# Side-chain swaps in a minibinder against FlgN

The target is the FlgN protein from *Aeoliella*, and the sequence used may be one domain of it. Its binding site is mostly helical and mixes nonpolar side chains with polar and charged ones.

Target sequence: MSSLATDNLAQLIRKKHQVLLQLRDIGLRQQQAVEAKATSTVLQLLGAKQHLIAALQMVERNLRPFQAEDPESRTWRNAEERAACARQQAECQQLLTEVMQLERDQEAKMVERRDQVAAQLRRANSAHQAASAYSQHRTPHSHAPISAPTAPPSHLDLSTGGR

Starting binder, 93 residues: GFLAYEFRLNDEENPDAILTLGAEEGVIIIKLKRFGFIPRPVYIALEDLDEAIEIYKLMKKNMPNLFKDVDDEEILEVLEELWEEVEKAREEA

In silico complex, binder last:
């Protein structure tokens, strides 16, 4: 069977489509794991997601030579194979949109959960009604840099005092 | 109150991810921000040091290439410091 460059293009688009399907599936599973507070499952899914993102990046690198071509200069086996590849590329665009939406939704849920935990601990703390001792701050001694200086303080000093 | 440390993973200028370890309102926070097609951070809120160490180990196990240059001893020192801040906040009651 003779090999055409468009055979390779179609194979790359099929691979992209398969990776995006798996990313959507992982996104749906991660949504359920976040709802169930199954943190170990979330971390396993993040690891699997990282592998699939790497595969998608490799496919995109291999697609780069085709992006520079004049699409009309390509030799296809027939019009049907050209149309099928175009349909599958359109499906890839839709799947990416869905994956991105799943990521946004999960980030929102994680922030909401964080806020709920913090609020619960604040209610428990205020129920004791003890006078707050000033917080002892500790100078960070990590060798990893704290991010470039920012307006946000990294410490309790700015939150002390009943001002 | 908020105390946090950032680790820019694998490259200081163009990191593959940013790991943030923090203490906020009696809770240890582990945040991982990744870059690329899907650049949304994940937050994990933890109530004690043992849980935080377990989560760090699971992150490293599941994403080993992301943590290849990370000094585990340094991470543990930071988590212990954050835990001390959490313990003091809880003892105020």
């Amino acid at each position: 069977m003779s090999s055409l460059a468009t055979d390779n293009l179609a194979q790359l688009i099929r691979k992209k489509h398969q990776v995006l399907l798996q990313l959507r599936d992982i996104g749906l599973r991660q949504q359920q794991a976040v709802e169930a507070k199954a943190t170990s499952t979330v971390l396993q899914l993040l690891g699997a997601k990282q592998h699939l993102i790497a595969a998608l990046q490799m496919v995109e690198r291999n697609l780069r030579p085709f992006q520079a071509e004049d699409p009309e200069s390509r030799t296809w086996r027939n019009a049907e194979e050209r149309a099928a590849c175009a349909r599958q590329q359109a499906e890839c665009q839709q799947l990416l949109t869905e994956v991105m939406q799943l990521e946004r939704d999960q980030e929102a849920k994680m922030v909401e959960r964080r806020d709920q935990v913090a609020a619960q601990l604040r209610r428990a703390n205020s129920a004791h009604q003890a006078a707050s001792a000033y917080s002892q701050h500790r100078t960070p001694h990590s060798h990893a840099p704290i991010s470039a200086p920012t307006a946000p303080p990294s410490h309790l000093d700015l939150s002390t005092g009943g001002r | 109150g908020f105390l946090a440390y950032e680790f820019r993973l694998n490259d200081e200028e163009n990191p593959d991810a940013i790991l943030t370890l923090g203490a906020e309102e009696g809770v240890i926070i582990i945040k991982l921000k990744r870059f690329g097609f899907i650049p949304r951070p994940v937050y994990i809120a933890l109530e004690d040091l043992d849980e935080a160490i377990e989560i760090y180990k699971l992150m490293k196990k599941n994403m080993p290439n992301l943590f290849k240059d990370v000094d585990d001893e340094e991470i543990l020192e930071v988590l212990e410091e954050l835990w001390e801040e959490v313990e003091k906040a809880r003892e105020e009651a």

All structures and binding effects here are computed; no binder has been made or assayed. Each variant is built on, and compared with, the parent sequence, meaning the best design so far. Swapped residues always belong to the binder.

## Leu58 to Gln

Leu58, in the binder's first helix, rests against target Ser40 and Leu43. Bearing Gln here, the binder is predicted to bind much more strongly. Gln58 keeps both contacts and adds a hydrogen bond to Ser40 as the pose shifts. A longer, unbranched side chain may fit this spot better. The swap is carried forward.

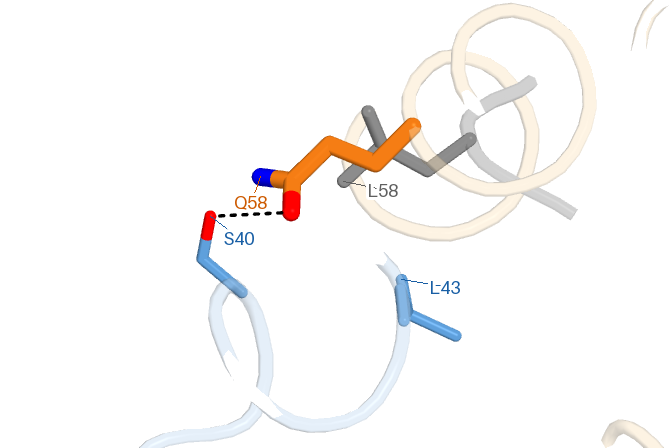
Leu58 to Gln beside target Ser40 and Leu43, with the old side chain gray, the new one orange and target residues blue. Only one of the repeated predictions is pictured each time, with dashes for its possible hydrogen bonds; the text counts only contacts that most of the models share.

## Val27 to Ile

Val27, in the third strand, contacts target Val117 and Ala118. The variant behaves in the model as a poorer binder and is dropped. Ile27 has the same partners, so its extra carbon may simply nudge the binder out of a better position.

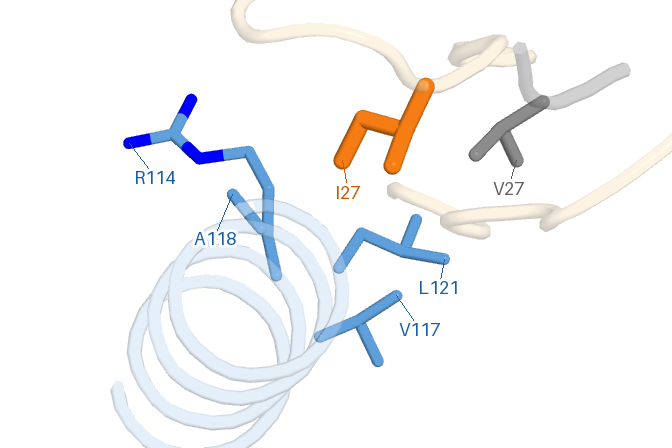
Val27 to Ile near target Arg114, Val117, Ala118 and Leu121.

## Tyr5 to Arg, Ile38 to Val and Ile55 to Leu

Tyr5, in the first strand, has no stable target contact. Loop residue Ile38 touches target Leu96, and first-helix Ile55 touches Thr39 and Leu43. Together, the swaps greatly impair predicted binding and are discarded. Arg5 remains unengaged, Val38 meets target Glu103 instead of Leu96, Leu55 keeps only Leu43, and binder Gln58 leaves Ser40. Lost nonpolar packing may contribute, but no single swap can be blamed.

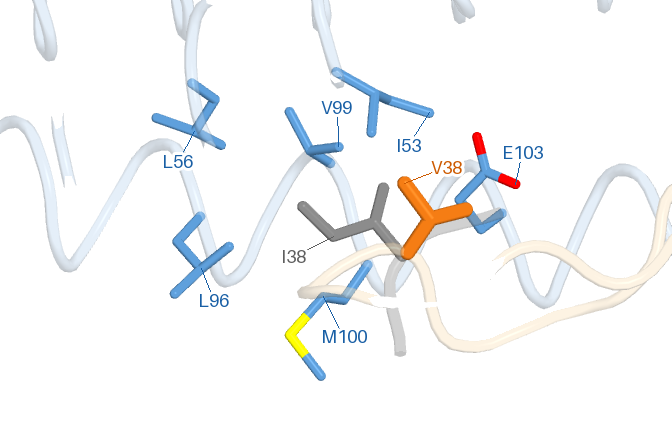
Ile38 to Val amid target residues including Ile53, Leu96, Val99 and Glu103.

## Glu92 to Thr

Glu92, near the end of the second helix, makes no consistent contact with the target. With Thr, the binder is expected to bind far less avidly, so Glu stays. Thr92 is likewise unengaged, although the pose shifts and binder Arg40 loses its backbone hydrogen bond with target Glu103. Local contacts do not explain so large a loss.

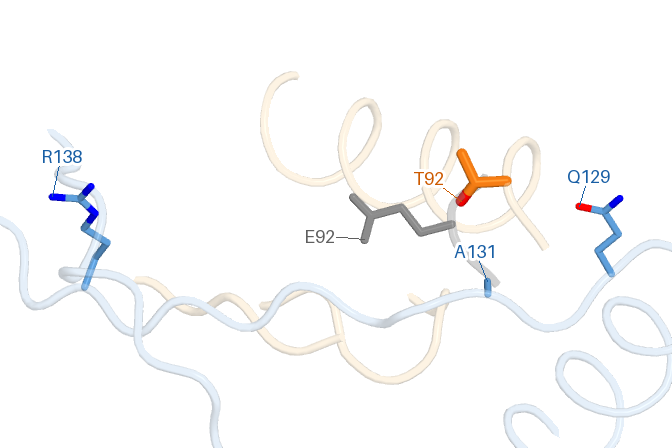
Glu92 to Thr, with target Gln129, Ala131 and Arg138.

## Met63 to Val

Met63, in the loop after the first helix, lies against target Leu46 and Gly47. The model reports severely impaired binding, and the swap is rejected. Val63 reaches only Leu46, and the binder's first helix loses packing against target Thr39 and Ser40. Short, branched valine probably cannot cover the surface that methionine spans.

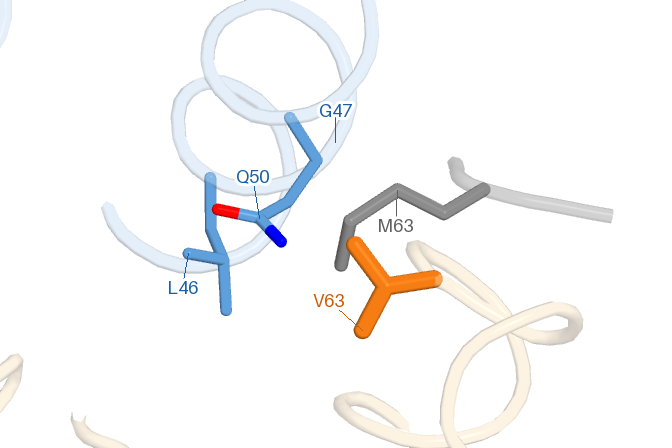
Met63 to Val beside target Leu46, Gly47 and Gln50.

## Pro41 to Thr

Pro41, in the fourth strand, only grazes target Glu107. Bearing Thr, the binder is predicted to bind more strongly and becomes the parent sequence. Thr41 settles against Glu107, while binder Ile38 and Arg40 gain target Ile53, and binder Tyr43 gains Met110. Threonine suits strands and restores the backbone NH that proline lacks, which may help seat this segment.

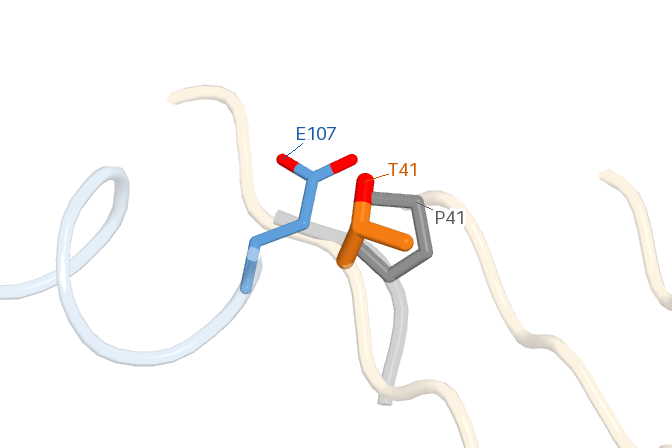
Pro41 to Thr beside target Glu107.

## Glu25 to Asn

Loop residue Glu25 lightly brushes target Ala118. In the model, this variant is about equivalent to the parent sequence, and it is not kept. Asn25 is just as peripheral, which probably explains the tolerance. A new backbone hydrogen bond between binder Arg90 and target Asn125 brings no evident benefit.

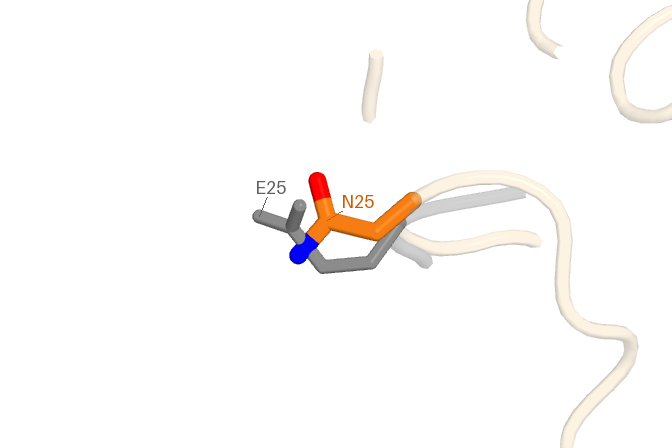
Glu25 to Asn, with the old binder overlaid on the new pose and no target residue near enough to draw.

## Arg34 to Gly, Ile55 to Arg and Glu92 to Tyr

Third-strand Arg34 hydrogen-bonds to target Gln50, Ile55 contacts Thr39 and Leu43, and Glu92 has no regular partner. These swaps sharply impair computed binding and are dropped. The variant cannot be placed reliably, so its contacts are unknown. Glycine may loosen the strand, arginine may sit poorly against Leu43, and replacing Glu92 is already known to be costly in the model.

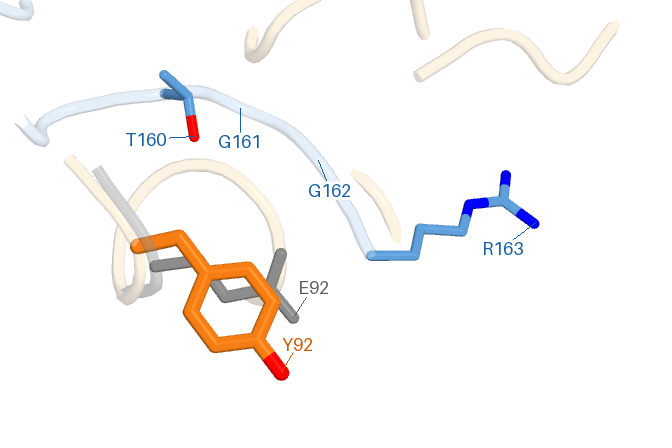
Glu92 to Tyr, superimposed on the earlier pose, with target Thr160, Gly161, Gly162 and Arg163.

## Gln58 to Met

Gln58 touches target Ser40 and Leu43 and hydrogen-bonds to the serine. With Met, the binder is expected to bind about as before, so Gln stays. Met58 keeps the packing without the hydrogen bond. This suggests that the long, unbranched shape shared by Gln and Met matters more than the bond.

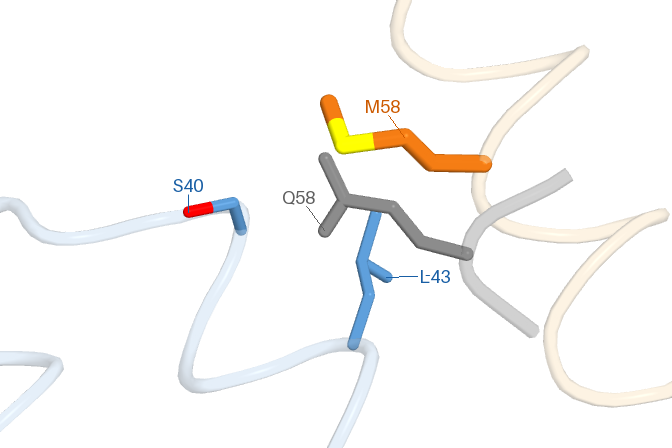
Gln58 to Met beside target Ser40 and Leu43.

## Glu24 to Asp, Ile55 to Asn and Asn62 to Ser

Second-strand Glu24 forms a salt bridge with target Arg114. In the first helix, Ile55 meets target Thr39 and Leu43, and Asn62 meets Leu43 and Gln44. The model reports essentially unaltered binding, and the parent sequence stands. Asp24 preserves the bridge, Asn55 retains only Leu43, and Ser62 hydrogen-bonds to that residue's backbone. Binder Ile44 also gains Leu43, so gains may offset losses.

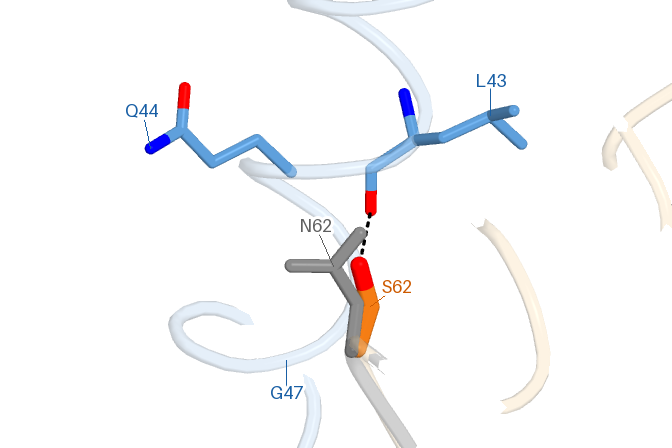
Asn62 to Ser near target Leu43, Gln44 and Gly47, with the old binder overlaid on the new pose.

## Phe2 to Tyr, Ile38 to Asn and Pro39 to Val

All three lie in loops. Phe2 has no lasting target contact, Ile38 nestles among target Ile53, Leu96 and Val99, and Pro39 skims Met100 and Glu103. Bearing these swaps, the binder is predicted to bind much less strongly and is set aside. The new contacts are faint: Tyr2 with target Tyr134 and Ser135, Asn38 with Met100, and Val39 with Ser159. A polar amide probably suits the nonpolar patch poorly, though its effect is not isolated.

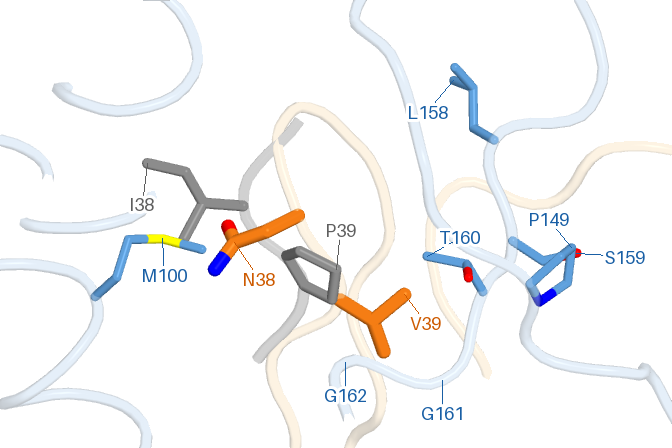
Ile38 to Asn and Pro39 to Val, overlaid in the new pose, with target residues including Met100 and Ser159.

## Glu25 to Pro and Glu92 to Arg

Glu25 just reaches target Ala118, while Glu92 has no steady partner. The variant behaves in the model as a badly compromised binder and is rejected. It adopts a different pose, with Pro25 grazing target Leu121 and Arg92 grazing Gln129. A stiffened loop, the charge reversal or both could be responsible.

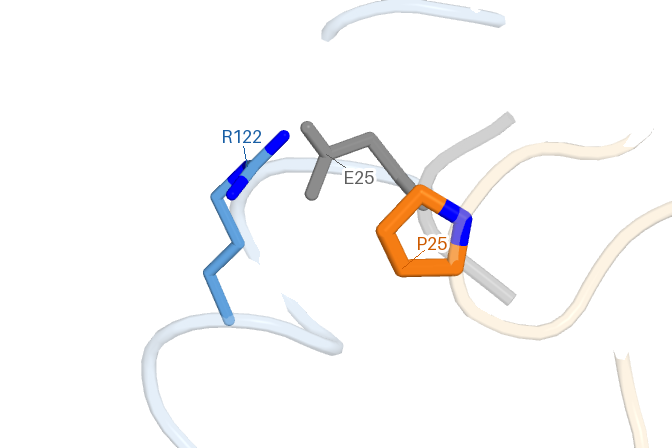
Glu25 to Pro near target Arg122, with the old binder overlaid on the new pose.

## Gly1 to Leu and Asn62 to Leu

Terminal Gly1 makes no stable contact, and Asn62 lies against target Leu43 and Gln44. Introduced together, the leucines impair predicted binding and are not kept. Leu1 gains target Tyr134, but Leu62 loses Gln44 and binder Gln58 loses its packing against Ser40. Position 62 may prefer a small polar side chain, although either swap could cause the decline.

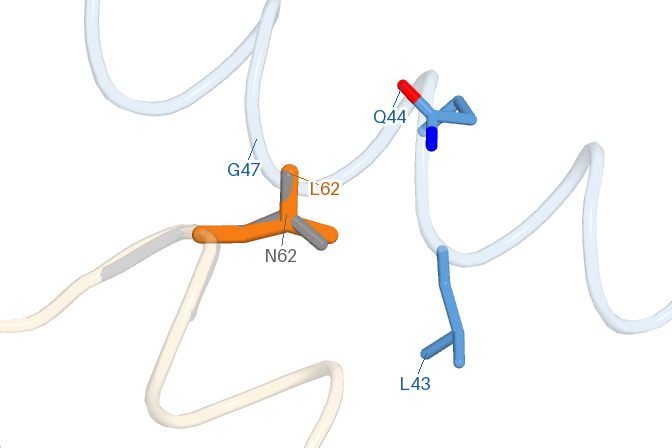
Asn62 to Leu, overlaid in the new pose, near target Leu43, Gln44 and Gly47.

## Ile38 to Asp

Ile38 occupies the patch formed by target Ile53, Leu96 and Val99. With Asp, the binder is expected to bind far less avidly, so Ile stays. No dependable pose emerges. The likely cost is burying a carboxylate among nonpolar side chains, in line with the poor predictions for the variants containing Val38 or Asn38, which also reduce hydrophobic bulk.

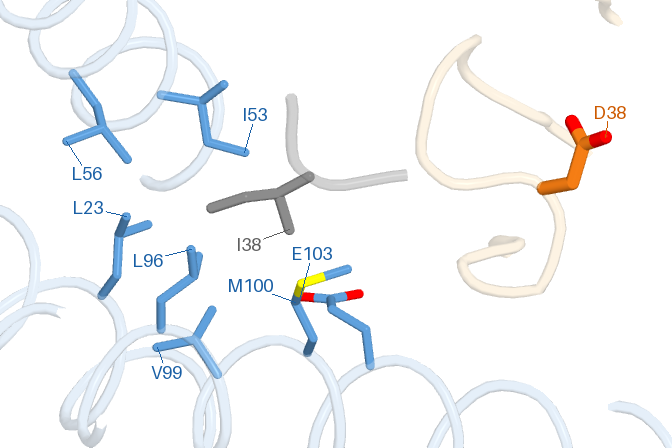
Ile38 to Asp, superimposed on the earlier pose, amid target residues including Ile53, Leu96 and Val99.

## Glu24 to Gln, Leu32 to Gln and Tyr43 to His

Glu24 pairs with target Arg114, third-strand Leu32 has no consistent target contact, and fourth-strand Tyr43 covers Met110, Val111 and Arg114. The model reports greatly impaired binding, and the swaps are discarded. In a different pose, Gln24 brushes target Gln120, His43 brushes Thr39 and Met110, and Gln32 contacts Ile53 and hydrogen-bonds to Gln50. Losing the salt bridge and the tyrosine's packing plausibly outweighs these additions.

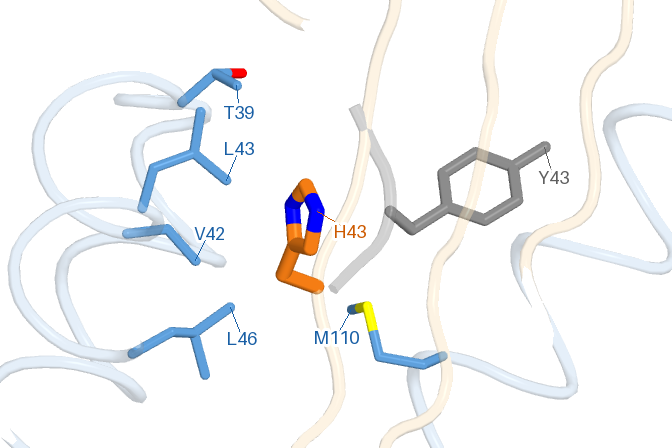
Tyr43 to His, overlaid in the new pose, with target residues including Thr39 and Met110.

## Arg40 to Gln and Ile55 to Val

Fourth-strand Arg40 hydrogen-bonds to target Gln50 and touches Ile53 and Glu103, while Ile55 rests on Thr39 and Leu43. Bearing both swaps, the binder has about the same predicted strength, and neither is kept. Gln40 lies against target Leu46, Lys49 and Ile53, and Val55 only skims its old partners. Both positions appear to tolerate some change.

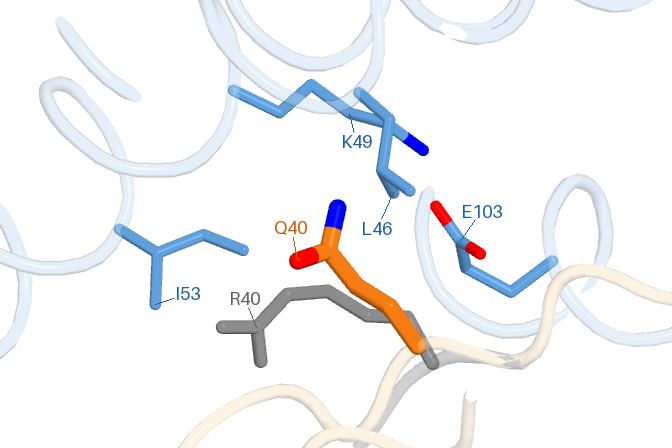
Arg40 to Gln, overlaid in the new pose, near target Leu46, Lys49, Ile53 and Glu103.

## Glu47 to Arg and Ala93 to Gln

Loop residue Glu47 scarcely reaches target Val117, and terminal Ala93 grazes Gln129. The variant behaves in the model as an improved binder and becomes the parent sequence. Arg47 lies against target Leu121, and Gln93 hydrogen-bonds to Asn125. The longer side chains probably extend the interface, though their contributions cannot be separated.

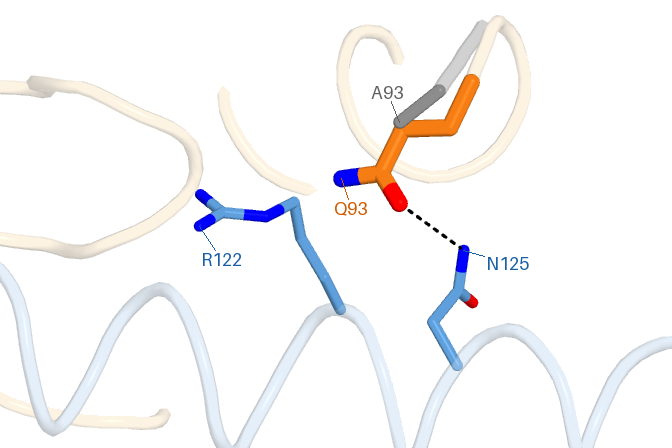
Ala93 to Gln near target Arg122 and Asn125, with the old binder overlaid on the new pose.

## Arg34 to Ile, Phe37 to Ile and Glu91 to Ala

Arg34 hydrogen-bonds to target Gln50, loop residue Phe37 contacts Leu56 and Leu96, and second-helix Glu91 brushes Gln129. Together, the swaps improve predicted binding and are carried forward. Ile34 meets target Leu46, Ile37 meets Leu56 and Gln57, and Ala91 has no stable partner. Binder Arg40 now supplies a hydrogen bond to Gln50 and also touches Leu46. Fuller packing around Leu46 may explain the gain, but credit belongs to the set.

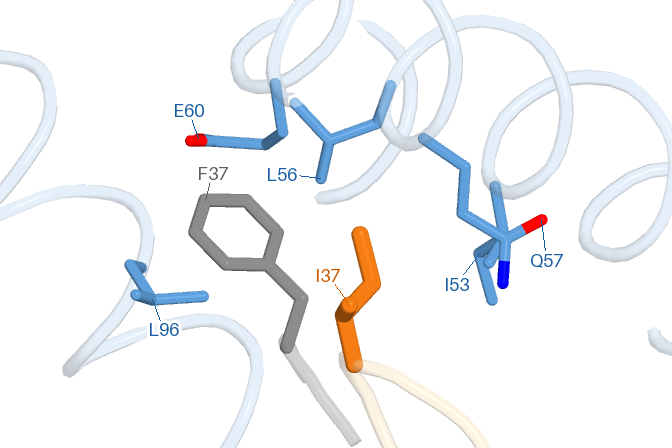
Phe37 to Ile amid target Ile53, Leu56, Gln57, Glu60 and Leu96.

## The resulting design and the target's preferences

The best design combines Leu58 to Gln, Pro41 to Thr, Glu47 to Arg, Ala93 to Gln, Arg34 to Ile, Phe37 to Ile and Glu91 to Ala. It is predicted to bind far better than the starting binder, with a confidently modelled interface.

Final sequence: GFLAYEFRLNDEENPDAILTLGAEEGVIIIKLKIFGIIPRTVYIALRDLDEAIEIYKQMKKNMPNLFKDVDDEEILEVLEELWEEVEKARAEQ

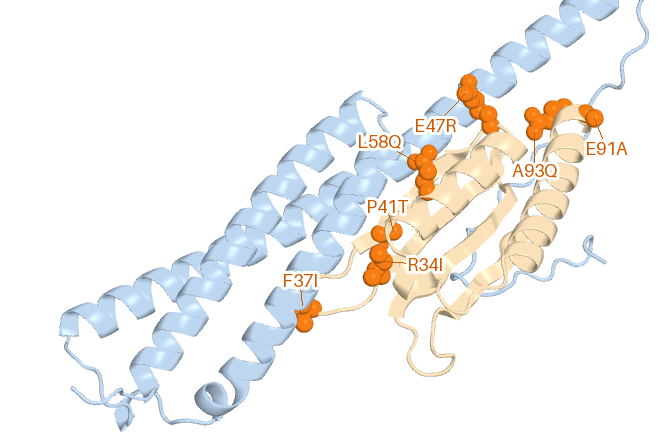
The final complex, with the target pale blue, the binder pale orange and side chains that differ from the start as orange spheres.

The predictions favor nonpolar coverage of the target's helices: binder Ile38 against target Ile53, Leu96 and Val99, Ile37 against Leu56, and Ile34 and a long Met63 against Leu46. Around target Arg114, the favored designs keep an aromatic Tyr43, an acid at position 24 and a compact Val27. The predictions also favor Thr over Pro at binder position 41, unbranched Gln or Met at 58, and, as a pair, Arg47 and Gln93 at the interface edge. Positions 40 and 55 accept some variation, and 62 seems best kept small and polar.

Changes to avoid are a charged or, probably, any smaller or polar residue at position 38, a short branched one at 63, and added bulk at 27. Glu92 is also best retained, since every variant replacing it has far weaker predicted binding, for reasons its contacts do not reveal.